# Editing a Minibinder Against Cupin

The target is Cupin from Rhodobacterales; the sequence shown may be one domain of it. The binder is a minibinder of 86 residues.

Target sequence: MLPERIISHLNLVPHIEGGYFREVWTAPAERGERPIGSLIYYMLTHGDVSHWHKHDASETWLFHAGAPMALSVADSEHGPVDRTTLGTGFHLGHKPSLTVPQGSWQSARTTGDWSLVSCLVAPAFRYEGFTVAPKDFPIPS

Starting binder sequence: RLTPEEAFELLKEAVSEVGDVNISDRQLRLINFALFQDGTPGIKIPFKKDGEIKWLAIRVEEDEDGEYEVFVEVADNEEEARKYIQ

Predicted structure:
């Protein structure tokens, strides 16, 4: 399936940190309370990079379709970088999901033409807890 | 009452005054959205200068006349940057 059709079918829009996304769900919450979770669809196409970023919350990546997704995680700006392949090739060591802890850096790219995941952030995503590094910012392996 | 483009230009000017901070236009648009449209009080961004990791801290205040002022600081670590934007 062409990635443009997926973008159209799921009403994905460009994500500022890279790739395409759509907000699917945010838990109900009382005024002034942070919702307990939020969920997006997230798609990376060939050449897209989810650049190094982190949250003041956990983020769980749930693989759905397409090529395997390479997910990189580092506990700090100083590394080391741990790499996981998200996918359905379980005999190849692929994992169907991975939870990135609060405060850990993460980066992702597809290994093929496109990869589709969901990203669950708990407690819910907020910009004040979000940090993104410049695209030339290295984290040592 | 800044337009999105006026907010972007104000932010770009303020960041440029910090010197050799290598922040892309894409990232400036993320910061612009977070500060001016989402209402986030501040943003912190790591960058590398002379082999050291520094932190750019950016916050925006609206005065009583509805005019915006952008405050930018370079901090030696993330905790200092966090304190600056709070």

All structures and binding outcomes below are computed, not measured, so whether any of these designs really binds is unknown.

## The loop leading into helix 2

The first step makes the edit S24D. S24 sits in the binder's loop just before helix 2, and in the starting design, the first baseline, it has no lasting contact with the target.

The edited design is predicted to bind better, and S24D is carried forward. The D24 side chain now hydrogen-bonds to the backbone of the target's K135. Elsewhere the binder's N22 loses its hydrogen bond to the target's D136. A likely reason for the gain is charge: an acidic side chain suits the neighborhood of a lysine, where serine offers none.

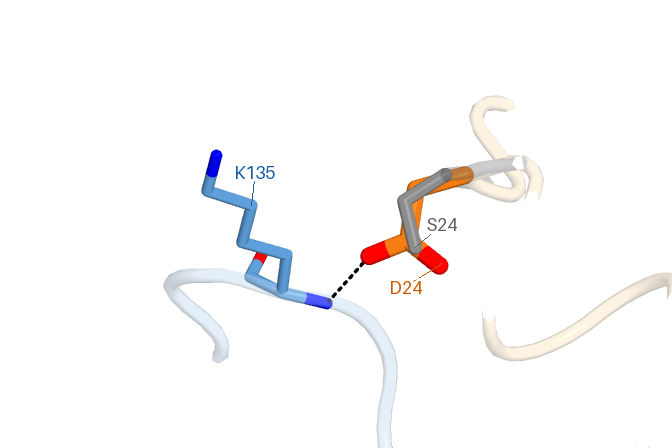
The S24D edit beside the target's K135, with the old side chain in gray, the new one in orange and the target residue in blue. These views use one predicted model apiece and draw its polar contacts as dashes; the text follows the consensus of the predictions, so the two can differ.

The second step stays in this loop with D20G. D20 makes no lasting contact with the target, so the edit removes a charged side chain that was not part of the interface.

This edit is predicted to be neutral, and the baseline keeps D20. G20 touches nothing on the target either, which probably explains why so little changes.

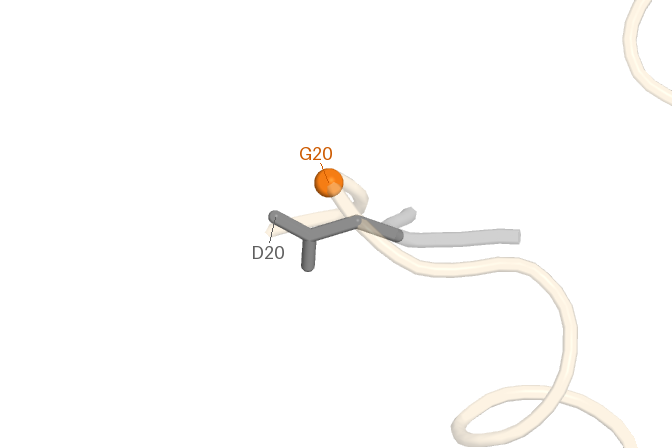
The D20G edit, with no target residue close enough to be drawn.

## Strand 1 and the face of helix 2

Next comes I43Q, in the binder's strand 1. I43 only grazes the target's F130, and the edit replaces a greasy side chain with a polar one of similar length.

Predicted affinity is higher, so Q43 joins the baseline. Its side chain hydrogen-bonds to the backbone of the target's Y127, something isoleucine cannot do. That bond may contribute, but neighboring contacts also move: the binder's Q27 now reaches the target's K135, while D24 loses its bond there.

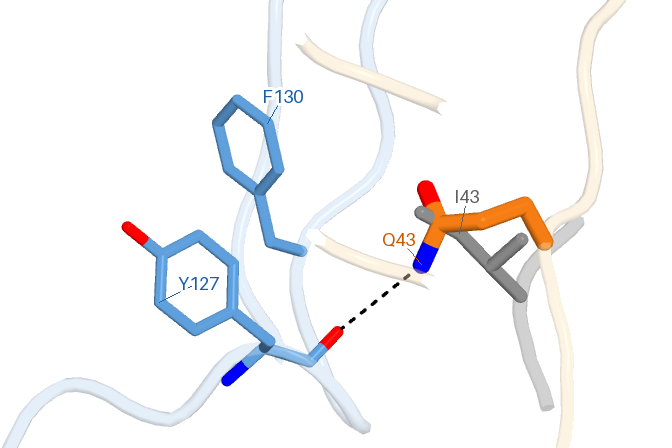
The I43Q edit near the target's Y127 and F130.

The fourth step is L30K, on helix 2. L30 rests against the target's I16, E17 and F130, a largely greasy surface.

The lysine version is predicted to bind worse, and L30 stays. K30 still lies along I16 and E17 but loses F130. A charged side chain is probably a poor replacement for leucine beside an aromatic ring.

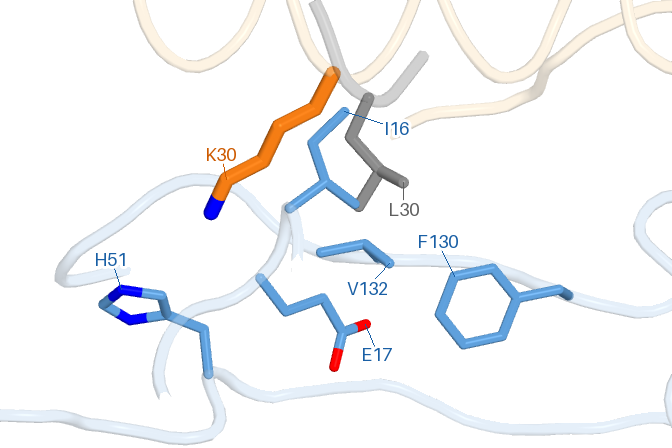
The L30K edit among the target's I16, E17, H51, F130 and V132.

The fifth step joins two edits, R26H/Q43V. R26, on helix 2, lightly brushes the target's I16, and Q43 holds its hydrogen bond to the backbone of Y127.

Together the edits are predicted to be deleterious, and neither is kept. H26 makes only light contact with I16 and E17, while V43 has no lasting contact at all. Valine cannot replace the side-chain hydrogen bond, which may matter, but this step cannot divide the blame between the two edits.

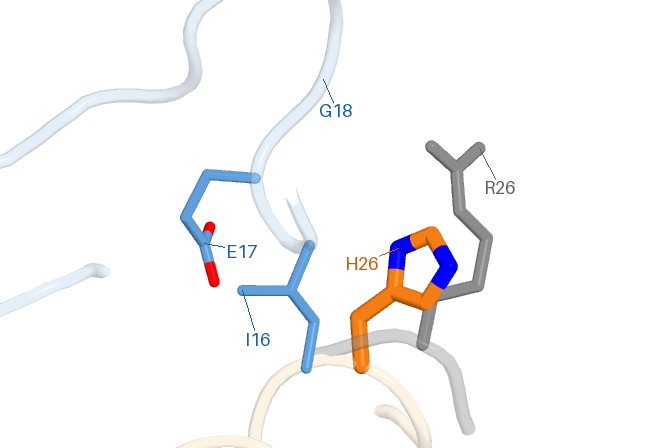
The R26H edit, from the R26H/Q43V pair, near the target's I16, E17 and G18.

## The neighboring strands

I53S moves to strand 2. I53 lies against the target's E77 and the aromatic ring of F137.

Predicted affinity is lower, and the baseline retains I53. S53 only skims the same two residues. Serine is probably too small to fill the space that isoleucine occupied.

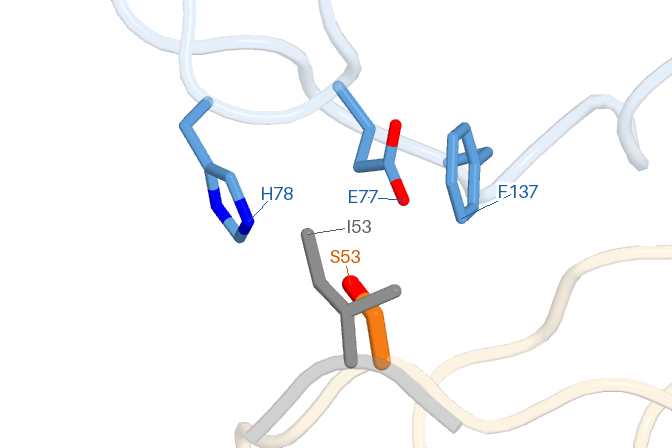
The I53S edit beside the target's E77, H78 and F137.

P46Q turns to strand 1. P46 sits in a pocket-like cluster of target residues, touching W105, A133, P134 and F137.

This design is predicted to bind much worse, and P46 remains. The model does not settle on a dependable placement for the edited binder, so Q46's contacts cannot be read. A polar amide is likely to be unwelcome among so many greasy and aromatic side chains.

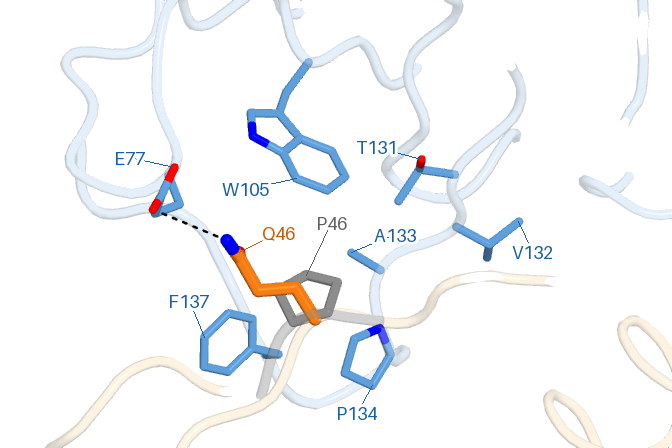
The P46Q edit among the target's E77, W105, T131, V132, A133, P134 and F137.

## The loop before helix 2 and the end of strand 2

The eighth step pairs N22K/R59W. N22, in the loop before helix 2, lightly touches the target's P134 and K135. R59, on strand 2, has no lasting contact with the target.

The pair is predicted to be beneficial, and both edits enter the baseline. Their own contacts do not explain it: K22 merely brushes P134, and W59 still touches nothing on the target. Other binder residues shift instead, with R26 gaining a hydrogen bond to the target's H51 and D38 settling against Y127. Neither edit can be credited alone.

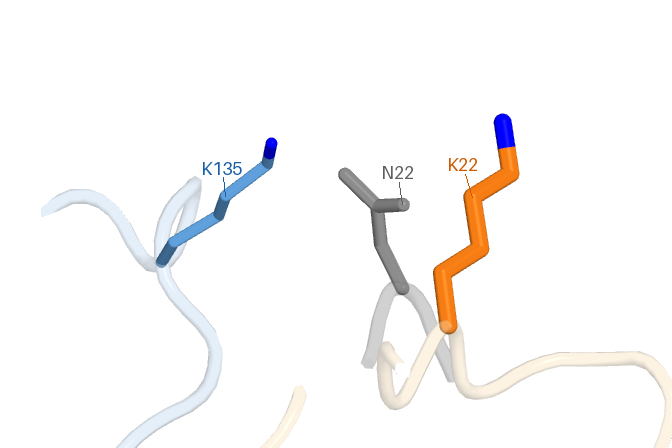
The N22K edit, from the N22K/R59W pair, near the target's K135.

## The strand surface around F137

P46M returns to strand 1, where P46 now contacts the target's W105, A133 and F137. Unlike glutamine, methionine is greasy, but it is longer and more flexible than proline.

Predicted affinity is much lower, and P46 stays in place. M46 keeps W105 and F137, adds E77 and loses A133. Meanwhile the binder's I45 loses its contact with P134, and W55 loses E77. The longer side chain may fit this crowded spot poorly, so greasiness alone does not seem to be enough.

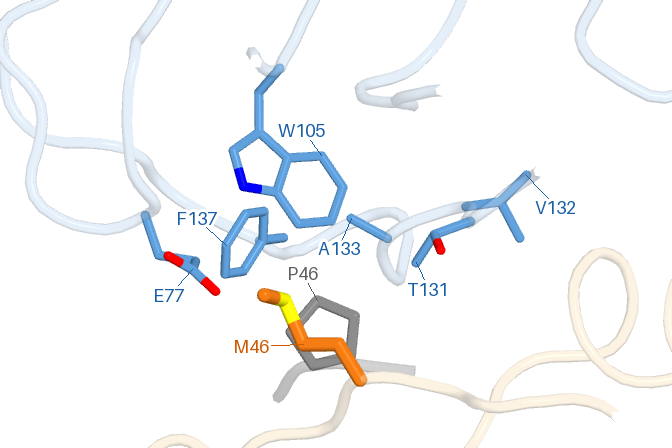
The P46M edit among the target's E77, W105, T131, V132, A133 and F137.

I53N is the tenth step. The baseline's I53 still rests against the target's E77 and F137, and asparagine brings a polar side chain larger than serine.

The exchange is predicted to be neutral, and the baseline is unchanged. N53 keeps its contact with E77, gives up F137, and both touches and hydrogen-bonds to H78. The new polar contact plausibly compensates for the lost greasy one.

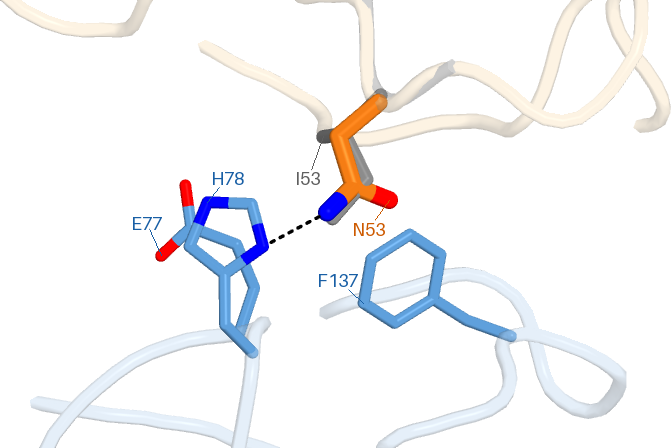
The I53N edit beside the target's E77, H78 and F137.

I53M tries a greasy side chain at the same position, one longer and more flexible than isoleucine, against the same two target residues.

The result is predicted to be strongly deleterious, so I53 is retained. M53 still touches both E77 and F137, so its own contacts do not explain the drop. Elsewhere, the binder's D38 and T40 lose their contacts with the target's Y127, and T40 also loses E128.

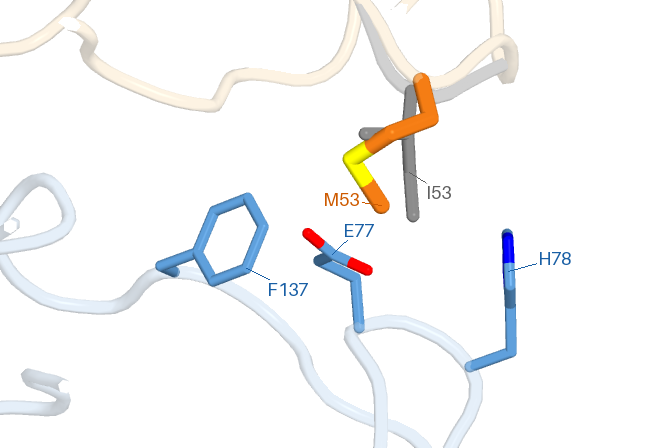
The I53M edit beside the target's E77, H78 and F137.

## Helix 2 and its leading loop

L30K is tried again, now on the newer baseline. Here L30 touches the target's I16, Y127, F130 and V132, a fuller greasy contact than before.

The design is predicted to bind far worse, and L30 is kept. K30 contacts only I16 and E17, losing Y127, F130 and V132. As before, a charged side chain probably suits this greasy patch badly.

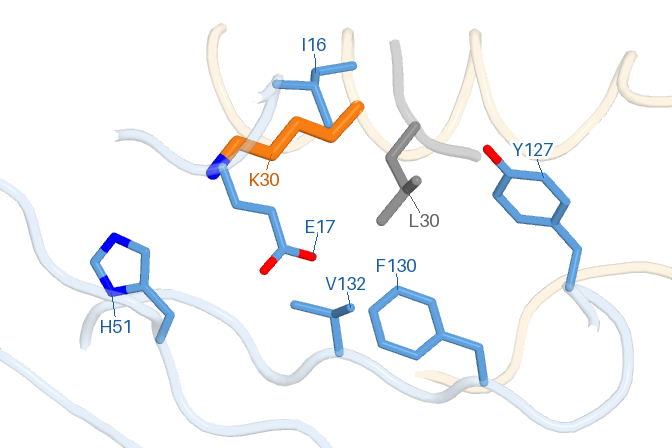
The L30K edit among the target's I16, E17, H51, Y127, F130 and V132.

D24S reverses the first step's edit on the current baseline. D24 now makes only slight contact with the target's K135.

Predicted affinity falls by a large margin, and D24 remains. S24 has no lasting contact with the target, and D38 and T40 again lose theirs with Y127 and E128. Losing a negative charge near K135 is a reasonable part of the explanation, though D24's slight contact hardly accounts for the size of the drop.

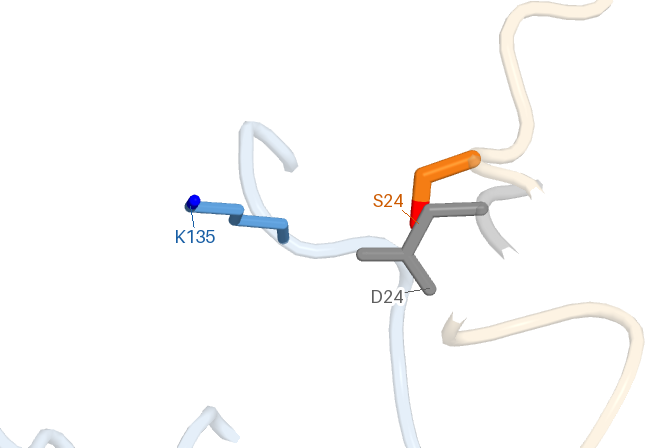
The D24S edit beside the target's K135.

## W55 and E78

W55I affects strand 2. W55 lies against the target's E77, W105 and T131, and isoleucine would keep a greasy side chain but remove the broad aromatic one.

The edited binder is predicted to bind much worse, so W55 stays. The model gives no reliable placement from which to read I55's contacts. The loss of aromatic surface opposite W105 is a likely cause.

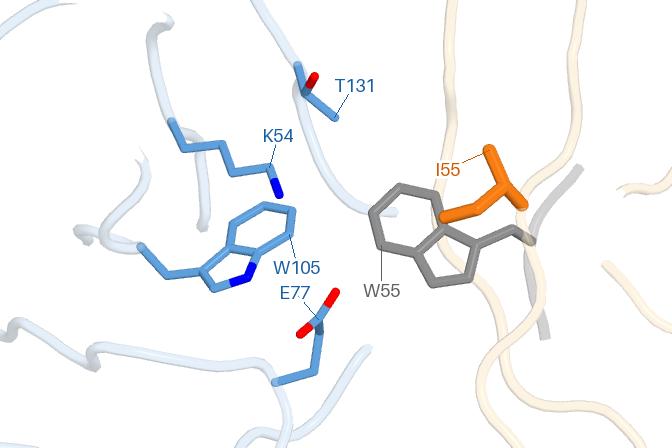
The W55I edit among the target's K54, E77, W105 and T131.

E78D follows on helix 3. E78 forms a salt bridge with the target's K54 while lying close to E77, which carries the same charge.

Aspartate is predicted to be worse here, and E78 is retained. D78 keeps the salt bridge and is no longer close to E77, so the direct contacts do not account for the result. Aspartate's shorter reach may be less suitable, but R26 also loses its hydrogen bond to H51.

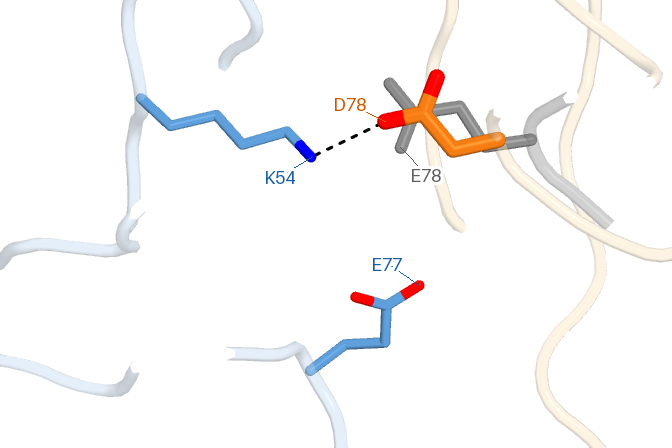
The E78D edit beside the target's K54 and E77.

## The two ends of the helix 2 contact

D38H/T40M changes two neighbors near the end of helix 2. D38 touches the target's Y127, and T40, in the following loop, touches Y127 and E128.

This combination is predicted to bind worse, and neither edit is adopted. H38 and M40 keep the same partners as the residues they replace. The binder's A34 loses Y127, however, and P41 loses E128. The larger side chains may disturb this packing, but the two effects are not separated.

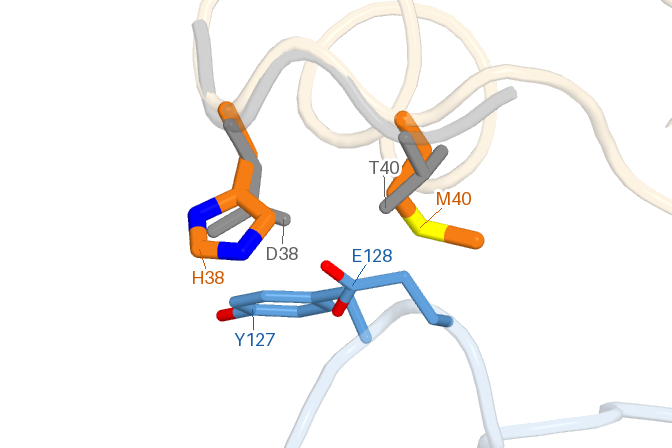
The D38H/T40M edits beside the target's Y127 and E128.

Q27L lies nearer the start of helix 2. The Q27 side chain hydrogen-bonds to the backbone of the target's V132, and leucine gives up that bond for a greasy surface.

Predicted affinity rises, and L27 becomes part of the baseline. It rests against V132 and P134, while D24 regains its hydrogen bond to the backbone of K135. Greasy contact probably suits V132 and P134 well, enough to outweigh the lost bond.

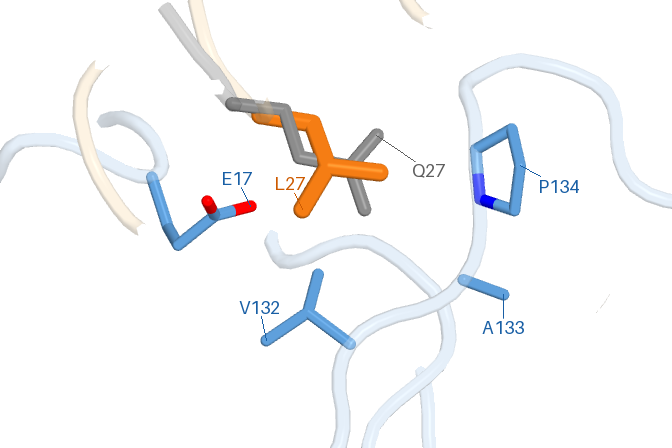
The Q27L edit among the target's E17, V132, A133 and P134.

## Strand 1 beside Y127

Q43V is now made by itself. Q43 hydrogen-bonds to the backbone of the target's Y127, and valine cannot.

The edit is predicted to be neutral, and Q43 stays. V43 has no lasting contact with the target, while R26 comes to rest against E17. The hydrogen bond therefore seems dispensable in this baseline.

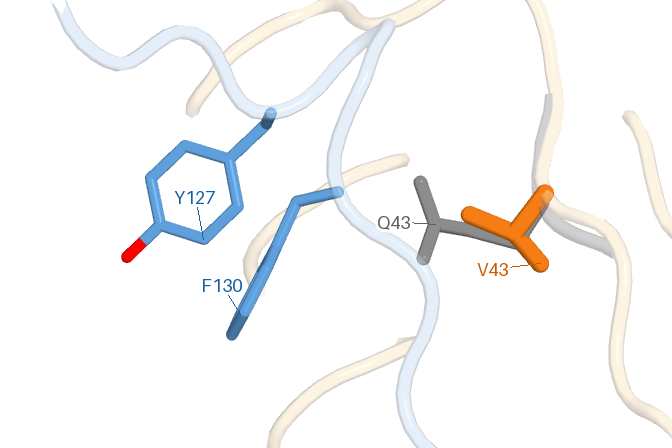
The Q43V edit near the target's Y127 and F130.

## The final design and its lessons

The best design carries S24D, I43Q, N22K/R59W and Q27L, and is predicted to bind far better than the starting design.

Final binder sequence: RLTPEEAFELLKEAVSEVGDVKIDDRLLRLINFALFQDGTPGQKIPFKKDGEIKWLAIWVEEDEDGEYEVFVEVADNEEEARKYIQ

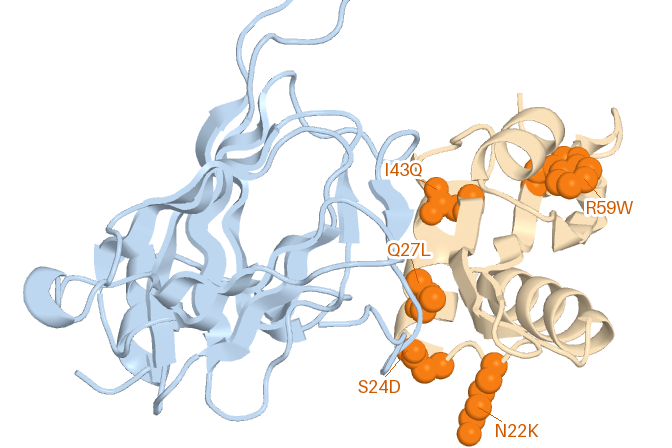
The whole final complex, with the target in pale blue, the binder in pale orange and the side chains that differ from the start as orange spheres.

The predictions favor a binder that meets this target with a compact, greasy center. Position 46 calls for proline against W105, A133 and F137; polar glutamine and longer methionine both fare much worse. Position 55 favors tryptophan, with its broad aromatic surface. On helix 2, position 30 wants a greasy side chain facing I16, F130 and V132, and lysine is best avoided. Leucine at 27 extends that surface over V132 and P134.

Position 53 is subtler. Isoleucine and asparagine are predicted to be about equal, serine is worse and methionine much worse, so neither greasiness nor retained contacts predict the outcome alone.

Around this center, charge matters. The predictions favor an acid at 24, near K135, and glutamate over aspartate at 78, opposite K54. At 43, glutamine improves on isoleucine, yet valine later matches it, so the hydrogen bond to Y127 is not clearly essential. D38 and T40 are best left as a pair, and R26H remains doubtful because it was tested only alongside Q43V. The benefit of N22K/R59W belongs to the pair, for reasons the contacts do not reveal.